# Nanobody variants against GFA

The target is glutathione-dependent formaldehyde-activating protein (GFA) from Alphaproteobacteria.

Target sequence: MKSPMTGGCLCGAVRYEASGQPAMQGVCHCRNCQKQAGTAFSMIVGVPEAAVTVSGTPATYIDHGESGNEVRREFCATCGSPLFSKVAAMPGMVFIKAGTLDDTSGFAPAFQVWAKSRQDWIDLGAVPAFDTNPG

Starting nanobody, numbered sequentially along the chain: EVQLLESGGGEVQPGGSLRLSCAASGFTIGIAFMSWYRQAPGKQREWVSVIWPNDNTGYAESVKGRFTISRDNAKNTLYLQMSSLRAEDTAVYYCAKVLFSGDLHFDFYWGQGTLVTVKP

The predicted pose of the binder on its target:
Amino acid sequence: MKSPMTGGCLCGAVRYEASGQPAMQGVCHCRNCQKQAGTAFSMIVGVPEAAVTVSGTPATYIDHGESGNEVRREFCATCGSPLFSKVAAMPGMVFIKAGTLDDTSGFAPAFQVWAKSRQDWIDLGAVPAFDTNPG
Amino acid sequence: EVQLLESGGGEVQPGGSLRLSCAASGFTIGIAFMSWYRQAPGKQREWVSVIWPNDNTGYAESVKGRFTISRDNAKNTLYLQMSSLRAEDTAVYYCAKVLFSGDLHFDFYWGQGTLVTVKP
């Protein structure tokens, strides 16, 4: 990944910069990720929250999933672009939607999770895939 | 079944070092999302560090530069090397296998914990 990573929403009202290299890059095929991202799967880049600077003010959807753990899903209030997820269980990390990066050519997912929900036409090749989670 | 057994806690002077170990069974640690958490008396459990399957790591700001997470895949064991310890690092430390609960709601398998006490 090019450092700093820069990106933003479709309309430019919310922009971000993240220093350093991502702690993780991954794909999630779960149904909720498909709905939240509006795509066949979610592509995420995990970075320390302290490494991220944001301009503009995203809107927030507070998601209380089946586990009861809160996820704050941040998106642009003007254009709807999903941007960040912040997980209460891991408060020092922010998960960036990889499609909002200015330069997407460096995205290299190390794994696929929830492959049991993968749409049949998707083939991510040699990327390690797990029915739900590794291990 | 998944089991996580922490060890290596104890008393240490400020500025000292400890290495915590977490022996894992029932799964392969080298391909899992593994983490350390800690809980000080009267406080909520807080995230300390994470190691991803590609060996990338993340740290809470309060421990960055002082703590190092690592693993030995041959021994199926996770480690937390702690240095420059401070009184505020006193807590029960927990090893965790982190699970995605579809849509980034994390679930966990937890160990029993090991107590670290940094003397005043």

All structures and binding outcomes described here come from computation, not measurement.

## CDR1 and CDR3 near the target's C-terminus

L99->Y, in the binder's CDR3, gives a poorer predicted binder than the starting design, which remains the template. L99 rests against target N133, whereas the tyrosine variant cannot be placed reliably on the target. The larger ring may fit badly here, but there are no dependable new contacts to confirm this.

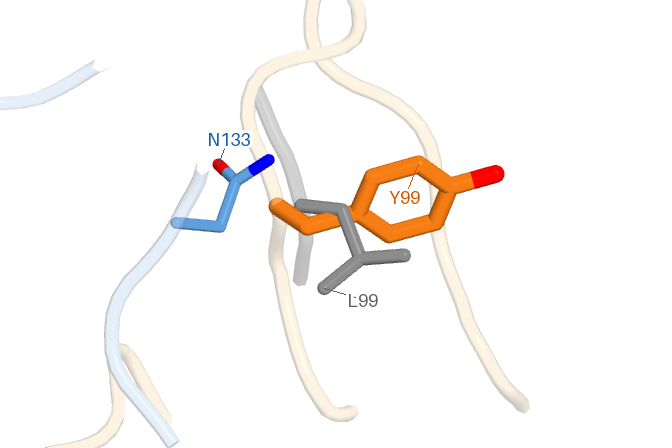
L99->Y beside target N133, with the old side chain in gray, the new one in orange and the target in blue. Each close-up shows one of several predicted models, with close polar atoms joined by dashes; the text goes by what most predictions agree on, which may be fewer bonds.

In CDR1, F33->Y is strongly disfavored by the calculation. F33 lies against a nonpolar patch formed by target F111, V113 and P134, and the variant has no well-defined binding mode. Tyrosine adds only a hydroxyl, which suggests that the patch lacks either the room or a hydrogen-bond partner for it.

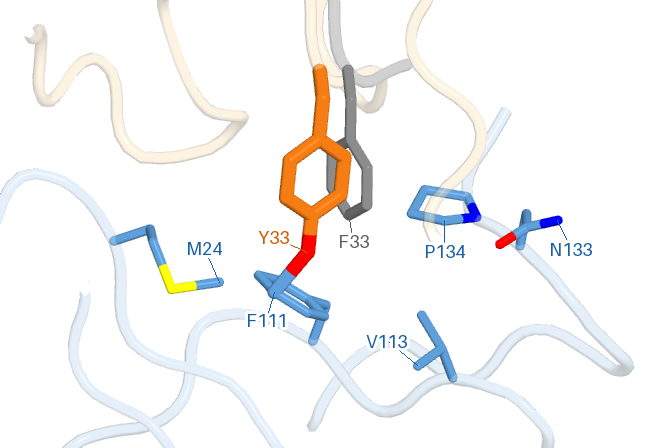
F33->Y with target M24, F111, V113, N133 and P134.

With F33->D at the same position, the modelled interaction gets much weaker. The ring that meets target F111, V113 and P134 is gone, and no trustworthy complex emerges. Burying a carboxylate against these nonpolar residues is probably costly.

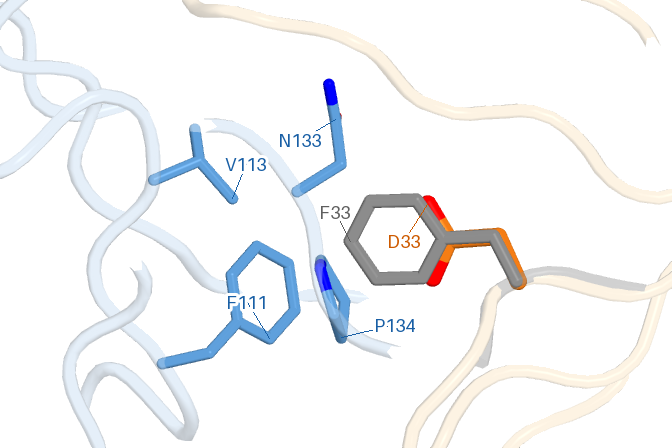
F33->D laid onto the template's pose, with target F111, V113, N133 and P134.

## The middle of CDR3

The binder substitution L104->G yields a much poorer predicted binder. L104 only grazes target I44, V71, R73, S85, V87 and F95, so its contacts alone do not explain the size of the loss, and the variant's placement is uncertain. Glycine may leave a cavity or make the loop too flexible to hold its shape.

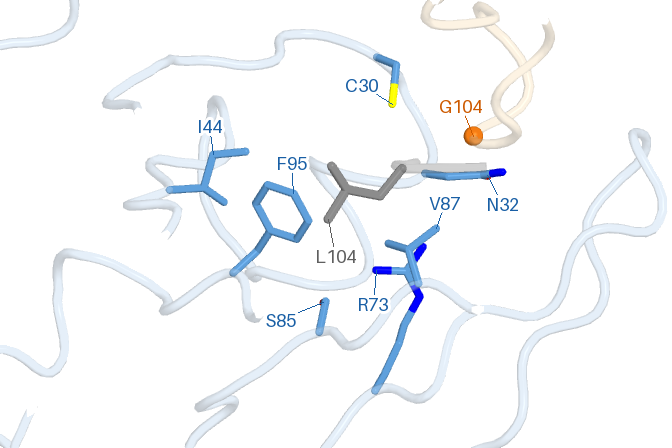
L104->G superimposed on the template's pose, near target I44, R73, S85, V87 and F95.

One residue along, H105->F is disfavored by the calculation. H105 sits against target D63, H64, G65 and V71, forming hydrogen bonds to D63 and the G65 backbone. Phenylalanine offers a ring but cannot make these bonds, a likely reason why the variant has no convincing bound arrangement.

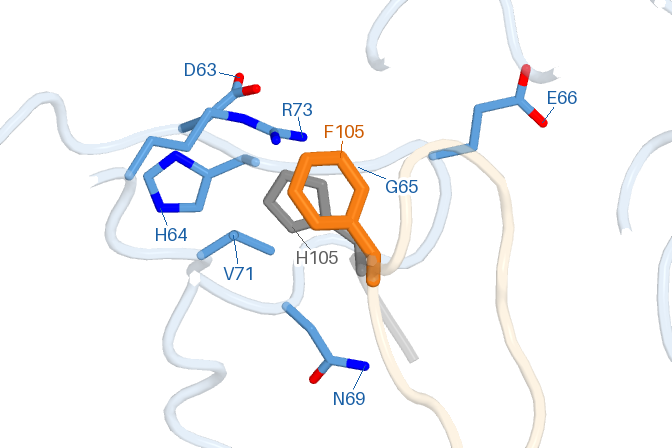
H105->F among target D63, H64, G65, V71 and R73.

F100->W, also in CDR3, makes the modelled interaction much stronger, and this variant becomes the template. F100 contacts target F111 and V113, while its backbone hydrogen-bonds to target N133. W100 keeps all of this, reaches target M24, C28 and I44, and adds a backbone hydrogen bond to target W114. The larger indole appears to fill a hydrophobic pocket that phenylalanine leaves partly empty.

Neighboring contacts shift too. Binder D103 now packs against target R73, and binder H105 gains a hydrogen bond to that arginine while losing its bond to the target G65 backbone. Binder W52 loses contact with target A23.

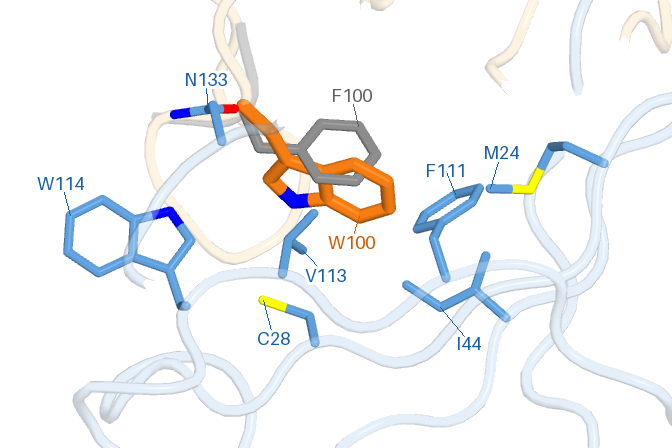
F100->W with target M24, C28, I44, F111, V113, W114 and N133.

On the W100 template, D103->N is a poorer predicted binder. Both residues lie against target N32, C33 and R73, but asparagine replaces the salt bridge to R73 with a neutral hydrogen bond and adds a bond to the N32 backbone. Elsewhere, binder N56 gains contact with target M24, and binder V98 loses contact with target M90. Either the missing charge pair or the altered packing could contribute.

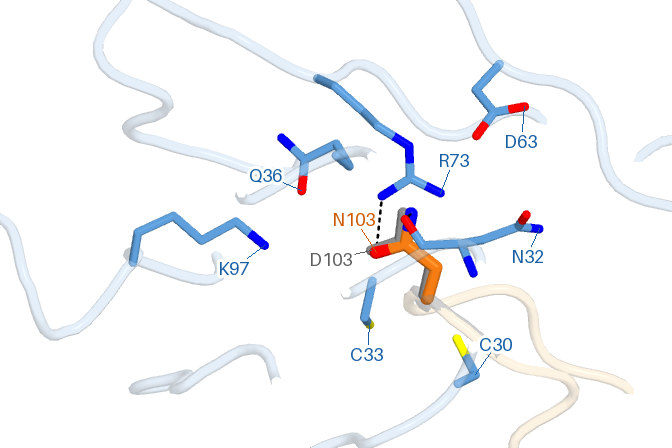
D103->N beside target N32, C33, D63 and R73.

## Nonpolar contacts around target A89, M90 and P134

The calculation strongly disfavors F108->E, near the end of CDR3. F108 covers target A89, and with glutamate the complex is no longer predicted with confidence. An alanine methyl group offers nothing to compensate a charge, so the site probably needs a nonpolar partner.

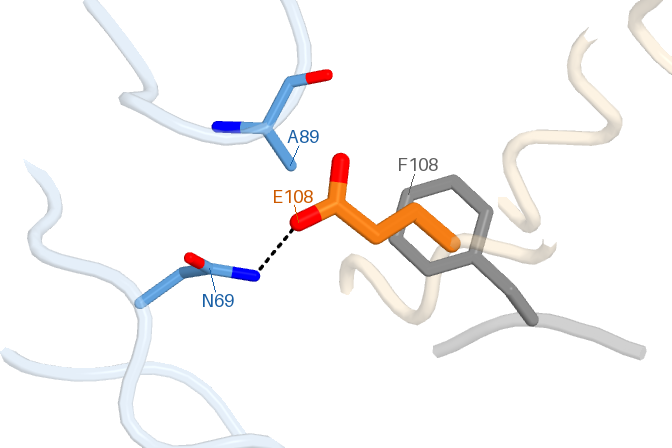
F108->E near target N69 and A89.

Back in CDR1, F33->I gives a better predicted binder and joins W100 in the template. Isoleucine keeps the contact with target P134 but gives up target F111 and V113, which binder W100 still covers. A compact hydrophobic residue may fit more comfortably beside the tryptophan. A preference for purely nonpolar side chains would also account for the tyrosine and aspartate results, although those variants carry F100.

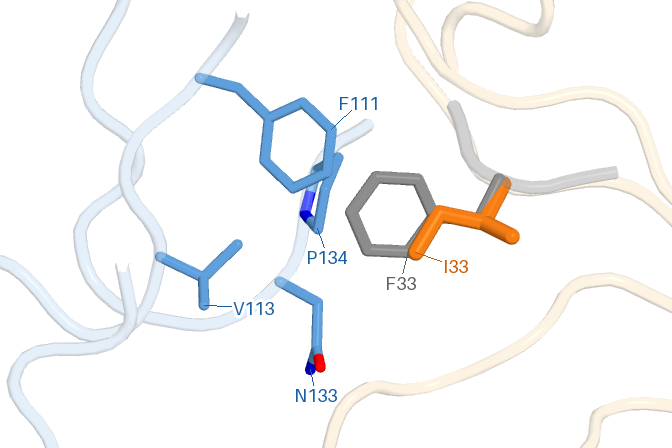
F33->I with target F111, V113, N133 and P134.

V50->W, in CDR2, makes the modelled interaction much weaker. V50 touches target M90, and tryptophan extends to target M93 as well, but its neighbors rearrange. Binder W52 trades target M90 and F95 for F111, and binder W47 loses target P91, while binder F106 and F108 gain target F95 and M90, respectively. The added bulk seems to disturb a well-fitted cluster more than the new contacts can repay.

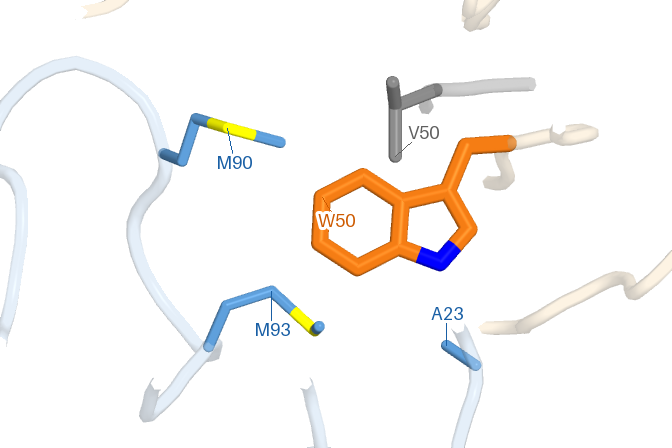
V50->W next to target A23, M90 and M93.

## CDR2 and the polar positions of CDR3

N56->G in CDR2 is favored by the calculation and is carried forward with I33 and W100. N56 packs against target A23 and hydrogen-bonds to the backbone of target P22 and A23. Glycine merely brushes that alanine, but binder W52 regains contact with it. The extra room or backbone freedom may let the loop settle in a way that outweighs the lost hydrogen bonds.

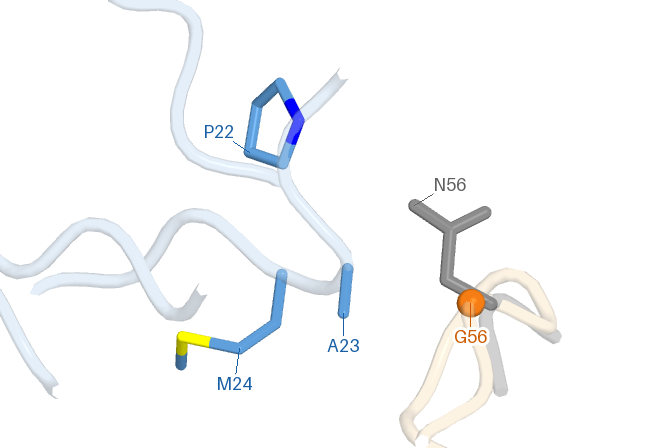
N56->G alongside target P22, A23 and M24.

In CDR3, S101->N leaves predicted binding essentially unchanged, so the template keeps serine. S101 makes only glancing contact with target W114 and N133, and asparagine just skims W114. Binder D103 is also no longer close to the like charge of target D63, without evident benefit. Position 101 appears peripheral.

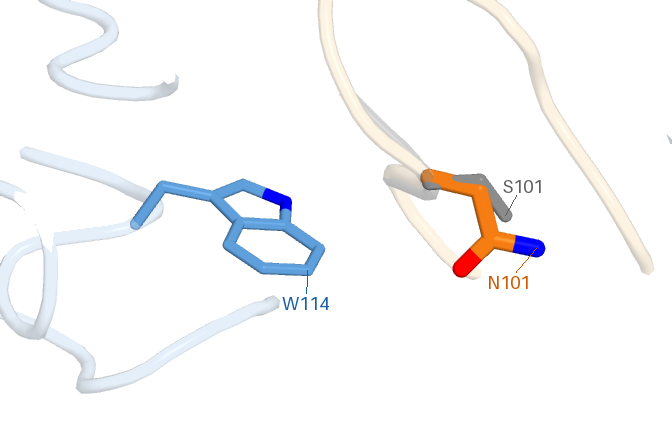
S101->N near target W114.

The calculation is about indifferent to W52->F in CDR2, and W52 stays. Tryptophan contacts target A23, M24, M90 and F95, and phenylalanine covers much the same surface, with M93 in place of M90. Binder F106 also picks up target F95, and binder D103 is no longer near target D63. Either aromatic ring seems adequate for this methionine-rich patch.

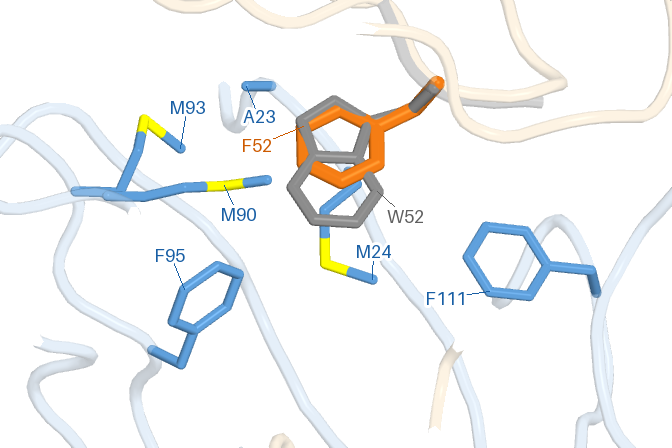
W52->F with target A23, M24, M90, M93 and F95.

D103->N, now on the template carrying I33 and G56, is an about equally good predicted binder and is not retained. The salt bridge to target R73 again becomes a hydrogen bond, packing against target N32, C33 and R73 persists, and the charge near target D63 disappears. Lost attraction and relieved repulsion may roughly cancel. That trade also occurs in the earlier D103->N variant, so it does not explain the different outcomes, though this time no contacts shift elsewhere.

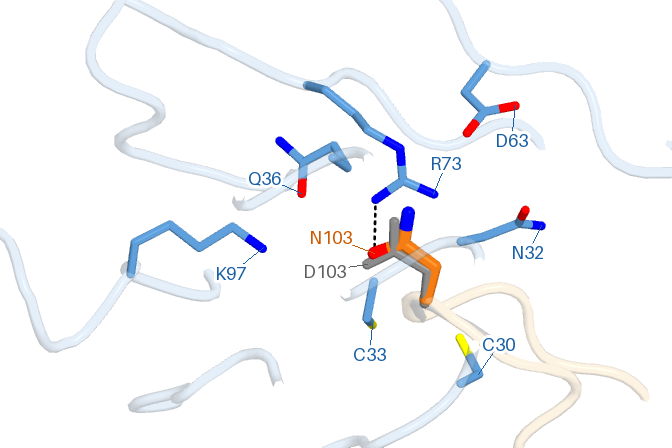
D103->N among target N32, C33, Q36, D63 and R73.

With W52->I, the modelled interaction gets much weaker. The template's packing against target A23, M24, M90 and F95 gives way to a complex too uncertain to interpret. Since phenylalanine is tolerated, the position probably needs a broad, flat ring, which a short branched side chain cannot replace.

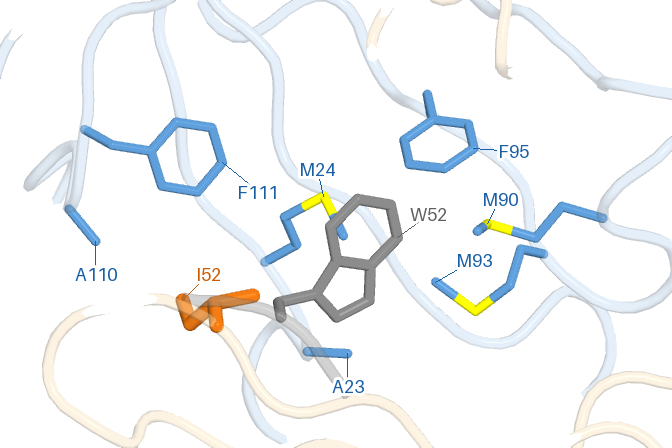
W52->I facing target A23, M24, M90, F95 and F111.

D107->E in CDR3 makes no appreciable difference to predicted binding, and the template is unchanged. Aspartate scarcely reaches target S67, while the longer glutamate rests against it. This contact apparently adds little.

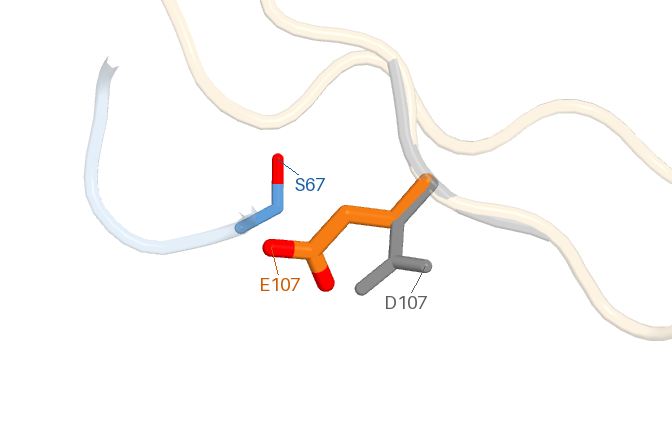
D107->E beside target S67.

## The whole interface

The best design combines F33->I, N56->G and F100->W, and is a much better predicted binder than the starting nanobody.

Final sequence: EVQLLESGGGEVQPGGSLRLSCAASGFTIGIAIMSWYRQAPGKQREWVSVIWPNDGTGYAESVKGRFTISRDNAKNTLYLQMSSLRAEDTAVYYCAKVLWSGDLHFDFYWGQGTLVTVKP

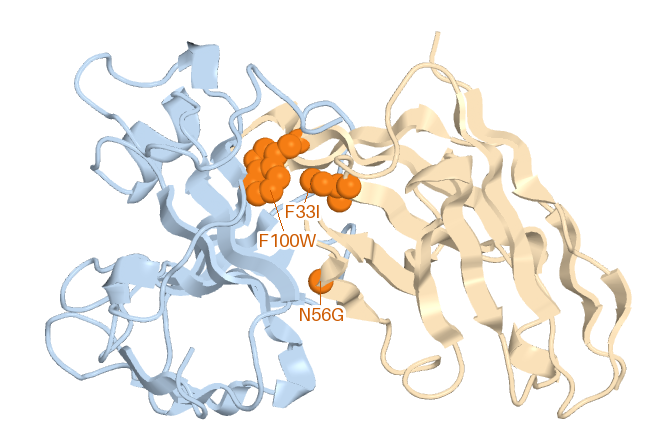
The final complex, with the target in pale blue, the binder in pale orange and the side chains that differ from the start as orange spheres.

The predictions favor a largely hydrophobic interface anchored by binder W100, which reaches target M24, C28, I44, F111 and V113. Around it, they favor a compact nonpolar residue at binder position 33 against target P134, and an aromatic ring at 52 against target M24 and F95. Small residues suit the nearby binder positions, with valine at 50 and glycine at 56. Binder L99, L104 and F108 are best kept, each judged against a single alternative.

On the polar side, the calculation prefers a hydrogen-bonding histidine at binder position 105, facing target D63 and R73. Aspartate is the safer choice at binder position 103, though its advantage depends on the template, and positions 101 and 107 tolerate the conservative changes tried. The binder changes to avoid are negative charge at 33 or 108, tyrosine at 33 or 99, a bulky ring at 50, loss of the ring at 52, and glycine at 104.